The binder, an antibody Fv, covers a patch of its target where beta strands run alongside helices and connecting loops. The patch mixes tyrosines and aliphatic side chains with asparagines, glutamates and lysines. The target is a 50S ribosomal protein L7ae-like protein from Clostridiaceae.

Target sequence: MLDNKSNKIVGVKQSVKLLKSLQNYANLKIYVANDAEIGVIKPLVELAKCKQLEVNYVATMKELGQLCEIDVGAAAALILE

Starting design: VH: QVQLVQSGAEVKKPGSSVKVSCKASGGSSRNNIISWVRQAPGQGLEWMGWININLLITNYAQKFQGRVIITADESSNTAYMELNSLKSEDTAVYYCAKIEFLSDSSGSSPGTAALDIWGQGTMVTVSS VL: DIVLTQTPLSLPVSLGDQASISCRSSQSLLSSFGYTYLHWYLQKPGQSPKLLIYKVSNRASGVPDRFSGSGSGTDFTLKISRVEAEDLGVYFCSQGSLTMRFTFGAGTKLELK

Structure prediction before any mutation:
């Protein structure tokens, strides 16, 4: 669940958890890193497919981490835009 | 070193279907995303859709939604594009292209998806 | 969808000329990341298109430095400082969203006078 200071959820498990709890996906963007391990991101990708949500690719985990304003790489994120 | 090799030219009658293959070789084993683009004679380029071969997820251009089916066989690293209910205006060269994520020279900005590697094209002629 | 308008549609040149091709977008191409995903492709006669310039101004591998791209927002330009015979063909601008939904301009044919 996004808090008042953040429009971002970082990580596969947290992203899956939030997606399962939501009823409305307006302005929600799903991001995965192109260099992330397939097995790691697969649960999020499968959930997105079931919900007919588009998956956005970012080139690397380093770049996705930068998008999320963290000092480490991220394999996946949800961003409210 | 990545190569995309497409199936051969086809002549089809209106109302039939065509299935074009695109085999990728020499590339990474992960996140292979193959895009399909067509070009009618004397015309520009028109994006049709893409598939991630490894995750089997697709995205279709709105114009082709419901008429195009893009599939893949991960074991052979091959993507397929099937276009149904063919009309004479579907006469075109059909290209597959591999999406590459390209960074700028600094490496400090997000990489961008571009159609960097293209197959040789497959001519599909629809005539009565 | 985003419409890309290229001018001119035909550009006759002599070898050694400077050439300039314009691409105008129906809406801003600035992404939510603050970057612009505007690309240029060259299709030589009888060949598949080839990526020339990506993200406005970055040359693809093997592309000579006589090619340069510039622009922002809705207005973009491809320049060739000294046209050579291998530069002849059709130039397409293209945009892609983060979901890689590509669109293309109609093309500009660079040809000899």
């Amino acid at each position: 669940m996004l808090d008042n200071k953040s429009n971002k959820i970082v990580g596969v498990k947290q992203s899956v958890k939030l997606l399962k709890s939501l009823q409305n996906y307006a302005n929600l963007k799903i991001y995965v890193a192109n260099d992330a391990e397939i097995g790691v991101i697969k649960p999020l990708v499968e959930l997105a497919k079931c919900k007919q949500l588009e998956v956005n690719y970012v080139a690397t985990m380093k770049e996705l981490g930068q998008l999320c304003e963290i000092d480490v790489g991220a394999a996946a994120a949800l961003i409210l835009e | 070193q990545v190569q995309l090799v497409q199936s051969g030219a086809e002549v089809k009658k209106p109302g039939s279907s065509v299935k074009v293959s695109c085999k990728a070789s020499g590339g990474s084993s992960r996140n292979n995303i193959i895009s399909w683009v067509r070009q009618a004679p004397g015309q520009g380029l028109e994006w049709m859709g893409w598939i991630n071969i490894n995750l089997l997820i697709t995205n279709y251009a709105q114009k082709f939604q419901g008429r195009v089916i893009i599939t893949a066989d991960e074991s052979s690293n091959t993507a397929y594009m099937e276009l149904n209910s063919l009309k004479s205006e579907d006469t075109a060269v059909y290209y597959c292209a591999k999406i590459e994520f390209l960074s700028d020279s600094s490496g400090s900005s997000p990489g961008t998806a571009a159609l960097d590697i293209w197959g040789q094209g497959t001519m599909v002629t629809v005539s009565s | 969808d985003i419409v890309l308008t290229q001018t001119p549609l035909s550009l006759p040149v002599s070898l050694g000329d400077q050439a300039s091709i314009s691409c105008r977008s129906s809406q801003s191409l600035l992404s939510s990341f603050g970057y612009t995903y505007l690309h240029w492709y060259l299709q030589k006669p009888g060949q598949s298109p080839k990526l020339l310039i990506y993200k406005v101004s970055n040359r693809a591998s093997g592309v000579p430095d006589r090619f340069s791209g510039s622009g922002s927002g809705t207005d973009f330009t491809l320049k060739i400082s000294r046209v050579e015979a291998e530069d002849l063909g059709v130039y397409f601008c293209s945009q892609g969203s983060l979901t890689m939904r590509f669109t293309f301009g109609a093309g500009t044919k660079l040809e000899l006078k």

All structures and binding effects described here come from computation rather than measurement. Numbering runs sequentially along each chain and follows no antibody scheme. Binder residues are marked heavy or light, and all others belong to the target. Each mutant is made from, and compared with, the best design so far.

Q: What does heavy p.Ile57Leu, in CDR-H2, do to the starting design?

A: Predicted affinity is much higher. Heavy Ile57 rests against target Val45 alone, whereas leucine also reaches Lys49, Val55 and Tyr57. The two side chains are the same size, so moving the branch farther from the backbone probably gives a better fit between helix and strand. The mutation is carried forward.

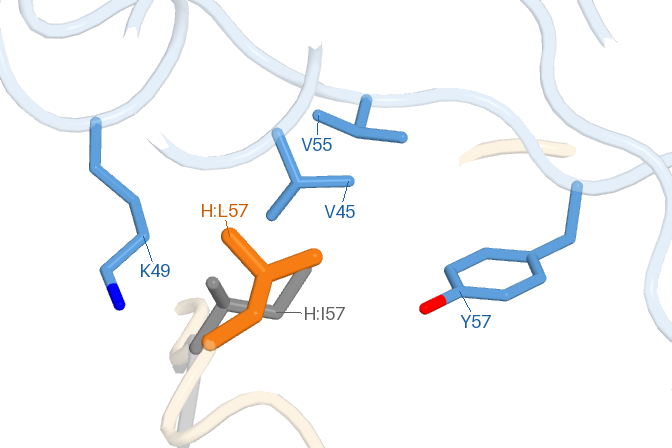
Heavy p.Ile57Leu, with the old side chain gray, the new one orange, and target Val45, Lys49, Val55 and Tyr57 blue. These views use one predicted model apiece and draw its polar contacts as dashes; some don't hold up in repeat predictions, and the text doesn't count them.

Q: How does heavy p.Gly111Ser, in CDR-H3, fare?

A: It has far lower predicted affinity. Serine keeps glycine's backbone hydrogen bond to target Glu63. Elsewhere, heavy Asn31 loses its hydrogen bond to Asn34, and heavy Arg30 gains contact with Asp35. The local contacts do not explain the drop, though the loop may need glycine's flexibility or small size.

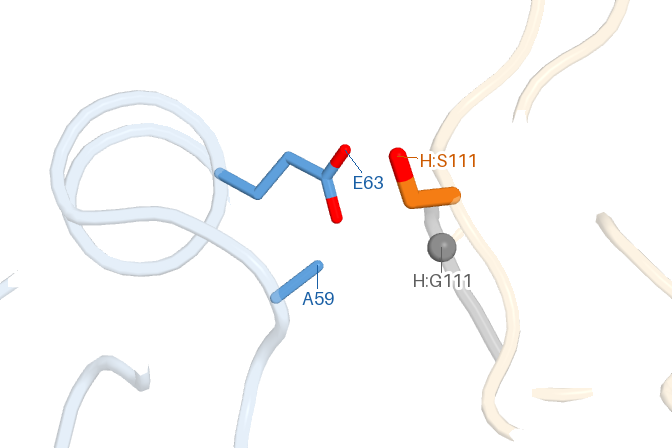
Heavy p.Gly111Ser beside target Ala59 and Glu63.

Q: What follows from heavy p.Ser109Thr/light p.Thr99Ser, in CDR-H3 and CDR-L3?

A: Predicted affinity is higher. Heavy residue 109 only grazes target Glu63 in either form. Light Ser99 keeps threonine's contact with Glu54 and adds a backbone hydrogen bond to Asn56. That bond is a plausible contributor, but neither mutation is tested alone. Both join the best design so far.

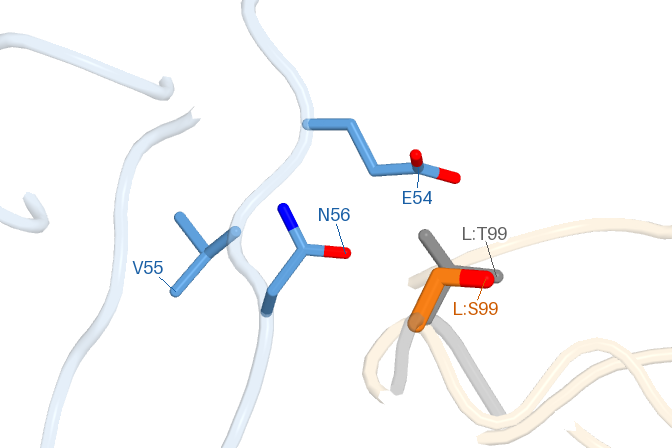
Light p.Thr99Ser beside target Glu54, Val55 and Asn56.

Q: What is the effect of light p.Phe33Ile/p.Ser99Gly, in CDR-L1 and CDR-L3?

A: The pair lowers predicted affinity. Light Ile33 still touches target Leu67, as the phenylalanine does. Light Gly99 retains the backbone hydrogen bond to Asn56 but gives up serine's packing against Glu54. Losing either the aromatic ring or the serine side chain could be responsible.

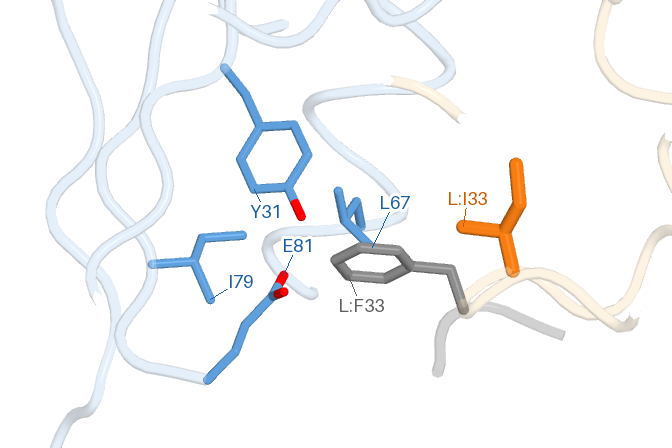
Light p.Phe33Ile among target Tyr31, Leu67, Ile79 and Glu81.

Q: How does heavy p.Asn52Leu/light p.Phe33Tyr, in CDR-H2 and CDR-L1, compare?

A: Its predicted affinity is much lower. Heavy residue 52 trades a hydrogen bond to target Tyr57 for nonpolar contact with Ile38. Light Tyr33 stays on Leu67 and adds packing and a hydrogen bond with Glu81. Other contacts form at Lys49, Glu54 and Asn56, but heavy Ile33 leaves Tyr57, and heavy Leu55 loses Val45 and its bond to Lys49. Disruption around target Tyr57 may outweigh the gains, although the mutations' effects cannot be separated.

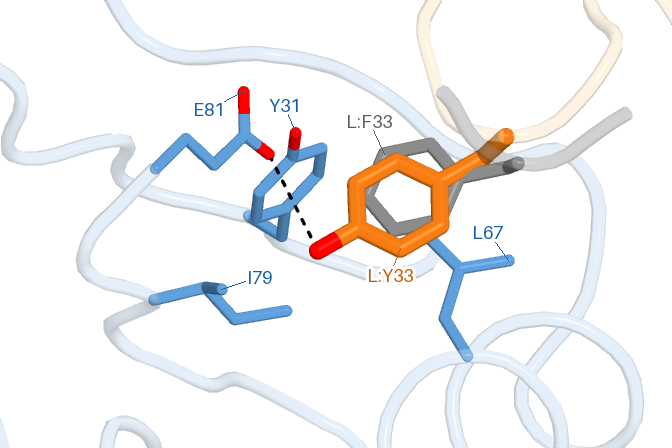
Light p.Phe33Tyr among target Tyr31, Leu67, Ile79 and Glu81.

Q: What happens with heavy p.Pro110Ser, in CDR-H3?

A: Predicted affinity is sharply lower. Proline lies against target Glu63, while serine only brushes it and Ala59. New contacts from heavy Arg30 to Asp35 and heavy Thr109 to Thr60 do not compensate. The proline ring may both supply packing and hold the loop in shape.

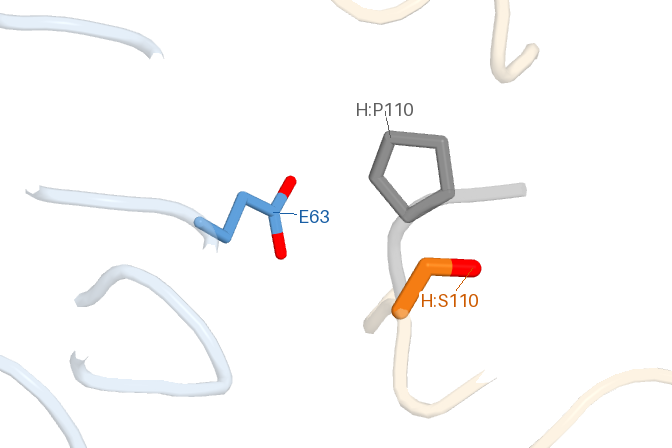
Heavy p.Pro110Ser next to target Glu63.

Q: And with heavy p.Arg30Tyr/p.Pro110Tyr, in CDR-H1 and CDR-H3?

A: This mutant has far lower predicted affinity. Heavy residue 30 makes only glancing contact near target Glu37 in either form. Heavy Tyr110 extends proline's packing to Val58 and hydrogen-bonds to the backbone of Glu63 and Leu67. However, heavy Gly111 loses its bond to Glu63, and heavy Leu55 leaves Lys42. This fits a shaping role for proline, without isolating it.

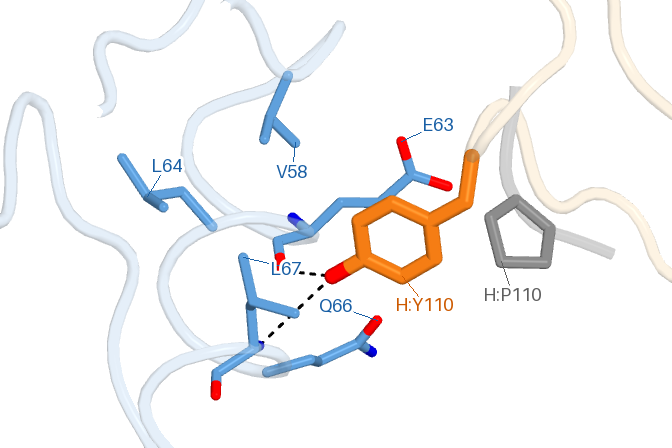
Heavy p.Pro110Tyr near target Val58, Glu63 and Leu67, with the old binder laid onto the new pose.

Q: Where does heavy p.Leu57Val/light p.Leu98Gly, in CDR-H2 and CDR-L3, leave the design?

A: Predicted affinity ends up much lower. Heavy Val57 reaches only target Val45, giving up Lys49, Val55 and Tyr57. Light Gly98 keeps the backbone-to-backbone hydrogen bond with Tyr57 but loses leucine's contact with Tyr31. Heavy Leu55 also loses its bond to Lys49. Both mutations remove nonpolar packing, so both may contribute.

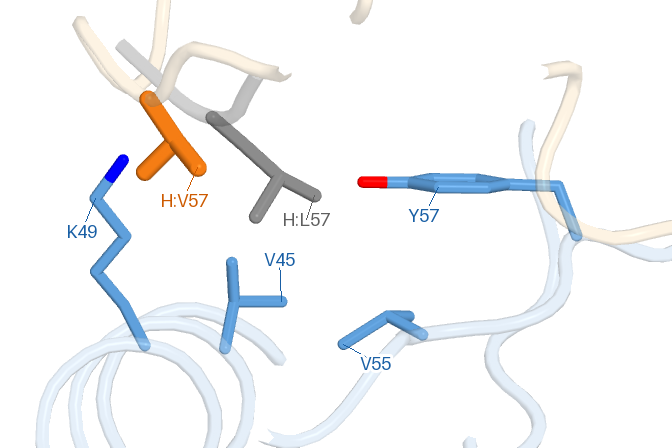
Heavy p.Leu57Val facing target Val45, Lys49, Val55 and Tyr57.

Q: What comes of heavy p.Ile33Val/p.Leu55Tyr, in CDR-H1 and CDR-H2?

A: The result is far lower predicted affinity. Shortened to valine, heavy residue 33 leaves target Tyr57 and merely skims Asn34. Heavy Tyr55 lies against Glu37 and Ile38, without leucine's packing on Lys42 and Val45 or its backbone bond to Lys49. Heavy Leu56 also loses Lys49, and heavy Leu57 loses Tyr57, suggesting that CDR-H2 is displaced.

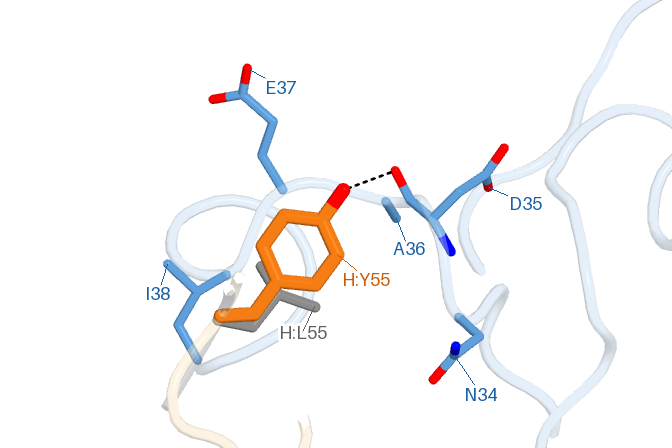
Heavy p.Leu55Tyr near target Asn34, Glu37 and Ile38, with the old binder laid onto the new pose.

Q: What does heavy p.Leu55Ile do on its own?

A: It lowers predicted affinity greatly. Isoleucine keeps target Ile38, Val45 and the backbone bond to Lys49, but misses Lys42. Light Ser99 gains a hydrogen bond to Glu54. These changes are modest for so large a drop; branching next to the backbone may fit poorly against this helix.

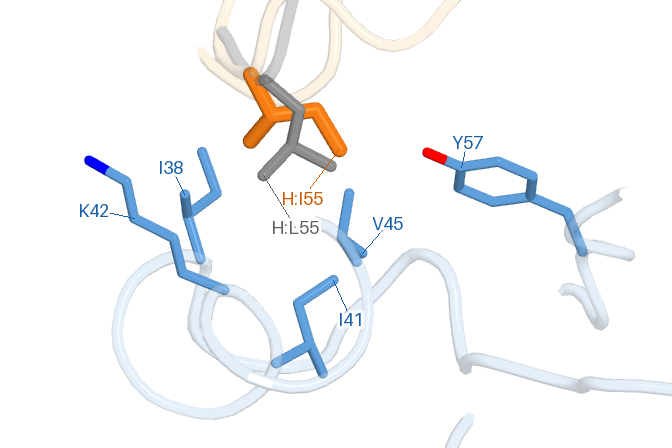
Heavy p.Leu55Ile beside target Ile38, Ile41, Lys42, Val45 and Tyr57.

Q: How does heavy p.Leu56Pro/light p.Tyr35Phe, in CDR-H2 and CDR-L1, turn out?

A: Predicted affinity is lower. Heavy Pro56 preserves the backbone bond to target Lys49, and light residue 35 has no stable target contact either way. Light Leu98 gains Asn56, but heavy Leu55 loses Lys42 and its own bond to Lys49. Proline may disturb its neighbour, though an indirect effect of the light mutation remains possible.

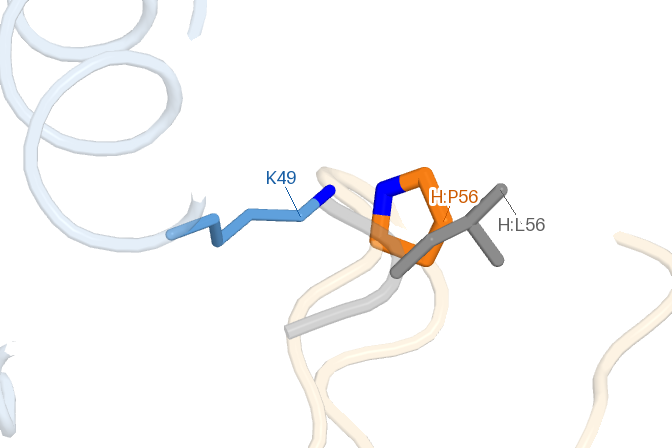
Heavy p.Leu56Pro next to target Lys49.

Q: What is the outcome of light p.Met100Phe, in CDR-L3?

A: The mutant has lower predicted affinity. Both side chains lean on target Tyr57, and the one contact lost is between heavy Leu55 and Lys42. The contacts give no clear explanation, but flexible methionine may settle against the tyrosine more easily than a rigid ring.

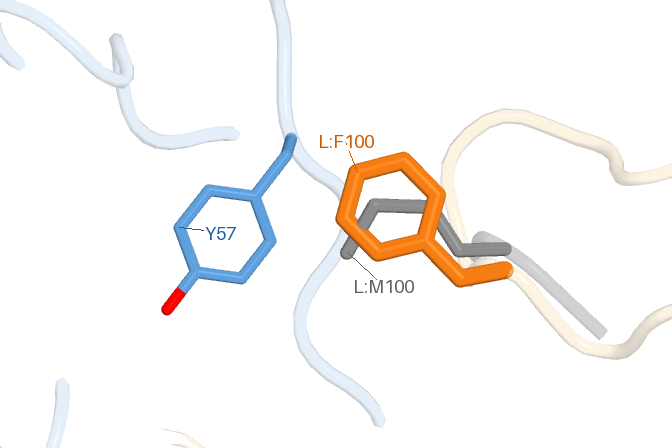
Light p.Met100Phe next to target Tyr57.

Q: How does the design respond to light p.Phe33Gly, in CDR-L1?

A: Its predicted affinity is far lower. Phenylalanine covers target Leu67, whereas glycine makes no lasting contact with the target. As a lone mutation, this suggests that hydrophobic bulk matters here, although glycine could also loosen the loop.

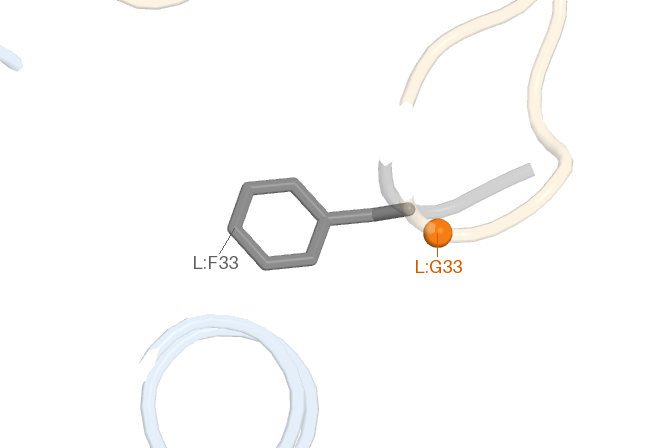
Light p.Phe33Gly, with the old binder laid onto the new pose and no target residue near enough to draw.

Q: What about heavy p.Gly111Val, in CDR-H3?

A: Predicted affinity is much lower. Valine touches target Ala59 but forfeits the backbone bond to Glu63, while heavy Leu55 loses Lys42 and light Ser99 loses Glu54. Serine here keeps that bond and still fares badly, so the likelier common cause is that the loop accommodates a side chain poorly.

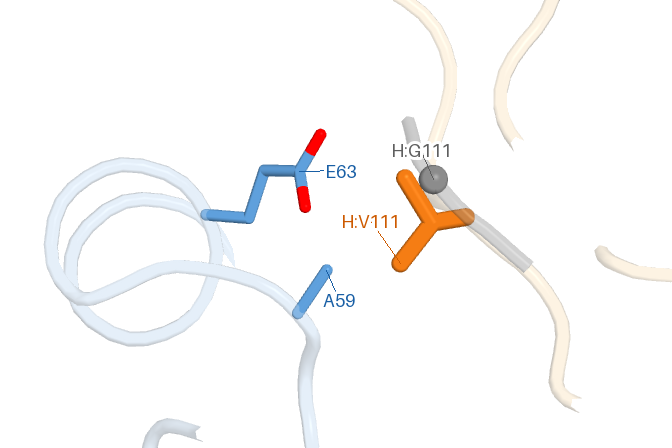
Heavy p.Gly111Val beside target Ala59 and Glu63.

Q: What results from heavy p.Ile33Val/p.Leu55Trp, in CDR-H1 and CDR-H2?

A: Together they give far lower predicted affinity. Heavy Val33 again loses target Tyr57. Heavy Trp55 keeps Ile38 and reaches Ile41 and Tyr57, but abandons Lys42, Val45 and Lys49. Heavy Leu56 loses its bond to Lys49, heavy Leu57 leaves Tyr57, and light Leu98 leaves Tyr31. A large ring may crowd CDR-H2, but both aromatic replacements come with heavy Val33, which could share the blame.

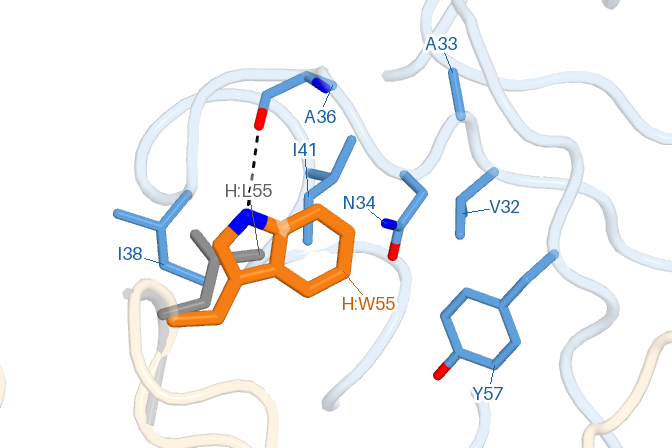
Heavy p.Leu55Trp near target Ile38, Ile41 and Tyr57, with the old binder laid onto the new pose.

Q: How does light p.Leu98Tyr, in CDR-L3, fare?

A: It gives higher predicted affinity. Tyrosine retains leucine's contact with target Tyr31 and the backbone-to-backbone bond with Tyr57, and adds packing against Asn56, Tyr57, Val58 and Leu67. This broader coverage of the strand and adjacent helix apparently outweighs the contact lost between light Ser99 and Glu54. The mutation is carried forward.

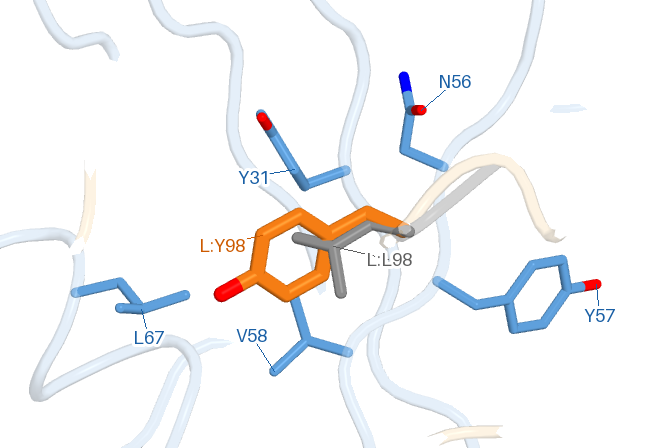
Light p.Leu98Tyr among target Tyr31, Asn56, Tyr57, Val58 and Leu67.

Q: What happens with heavy p.Asn54Tyr/light p.Tyr98Leu, in CDR-H2 and CDR-L3?

A: Predicted affinity is much lower. Heavy residue 54 rests on target Ile38 in either form. Light Leu98 falls back to Tyr31 and the backbone bond with Tyr57, undoing the broader packing. The reversal probably explains part of the drop, and the heavy tyrosine may add a cost that its contacts do not reveal.

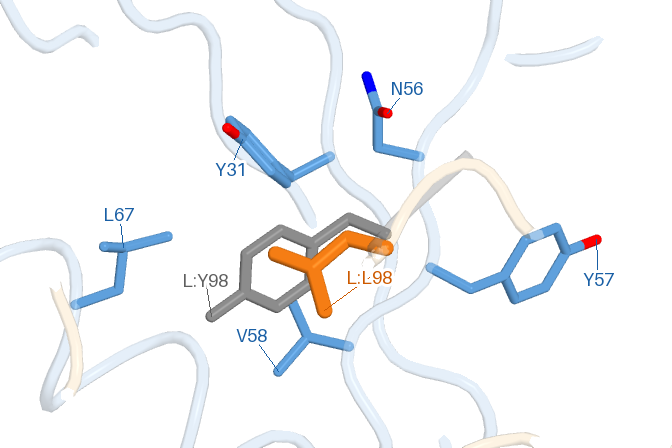
Light p.Tyr98Leu among target Tyr31, Asn56, Tyr57, Val58 and Leu67.

Q: What is the effect of light p.Tyr98Pro?

A: Proline brings lower predicted affinity. The backbone bond with target Tyr57 survives, but packing shrinks to Asn56 alone. Light Ser32 gains a hydrogen bond to Glu81 and light Ser99 regains Glu54, while heavy Leu55 loses Lys42. Every residue tried at light position 98 keeps the backbone bond, so side-chain coverage probably sets tyrosine apart.

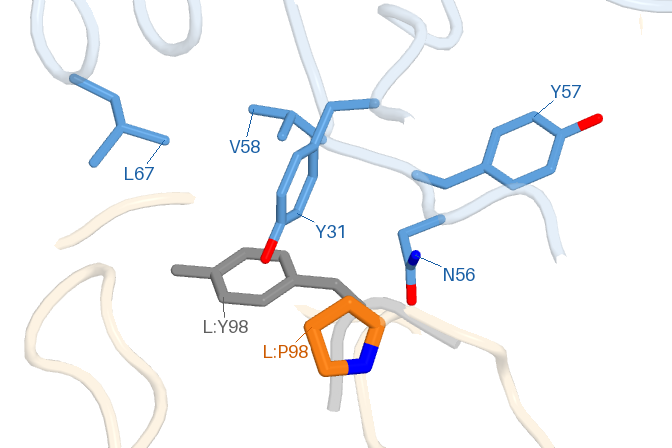
Light p.Tyr98Pro among target Tyr31, Asn56, Tyr57, Val58 and Leu67.

The best design overall carries heavy p.Ile57Leu/p.Ser109Thr and light p.Leu98Tyr/p.Thr99Ser. Its predicted affinity is much higher than that of the starting design, and its interface is modelled with confidence.

Final design: VH: QVQLVQSGAEVKKPGSSVKVSCKASGGSSRNNIISWVRQAPGQGLEWMGWININLLLTNYAQKFQGRVIITADESSNTAYMELNSLKSEDTAVYYCAKIEFLSDSSGSTPGTAALDIWGQGTMVTVSS VL: DIVLTQTPLSLPVSLGDQASISCRSSQSLLSSFGYTYLHWYLQKPGQSPKLLIYKVSNRASGVPDRFSGSGSGTDFTLKISRVEAEDLGVYFCSQGSYSMRFTFGAGTKLELK

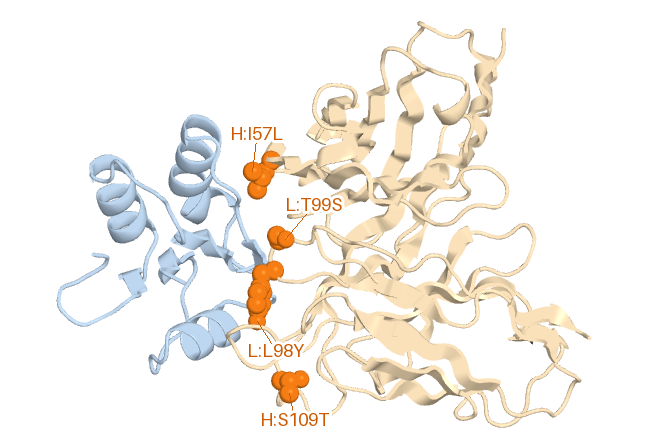
The whole final complex, with the target pale blue, the binder pale orange, and side chains that differ from the start as orange spheres.

The predictions favor a binder that surrounds target Tyr57 and packs against the helices on either side. Heavy Ile33, heavy Trp50, heavy Phe101 and light Met100 all lie against that tyrosine, and heavy Asn52 hydrogen-bonds to it. Along the helix from Ile38 to Lys49, they favor leucine over isoleucine at heavy positions 55 and 57, with the CDR-H2 backbone bonded to Lys49.

Toward target Tyr31 and Leu67, the favored side chains are aromatic: light Tyr98 and light Phe33. Light Tyr98 and light Ser99 also attach to the strand through backbone hydrogen bonds. Near Glu63, the predictions prefer heavy Pro110 and heavy Gly111, probably for the loop shape they allow.

The changes to avoid, by these predictions, are beta branching at heavy 55 or 57, a side chain at heavy 111, loss of the proline at heavy 110, removal of the rings at light 33 or 98, and phenylalanine at light 100. Large aromatics at heavy 55 also look unfavorable, though they appear only in paired mutations. New contacts tend not to raise predicted affinity when they come at the cost of the existing backbone hydrogen bonds.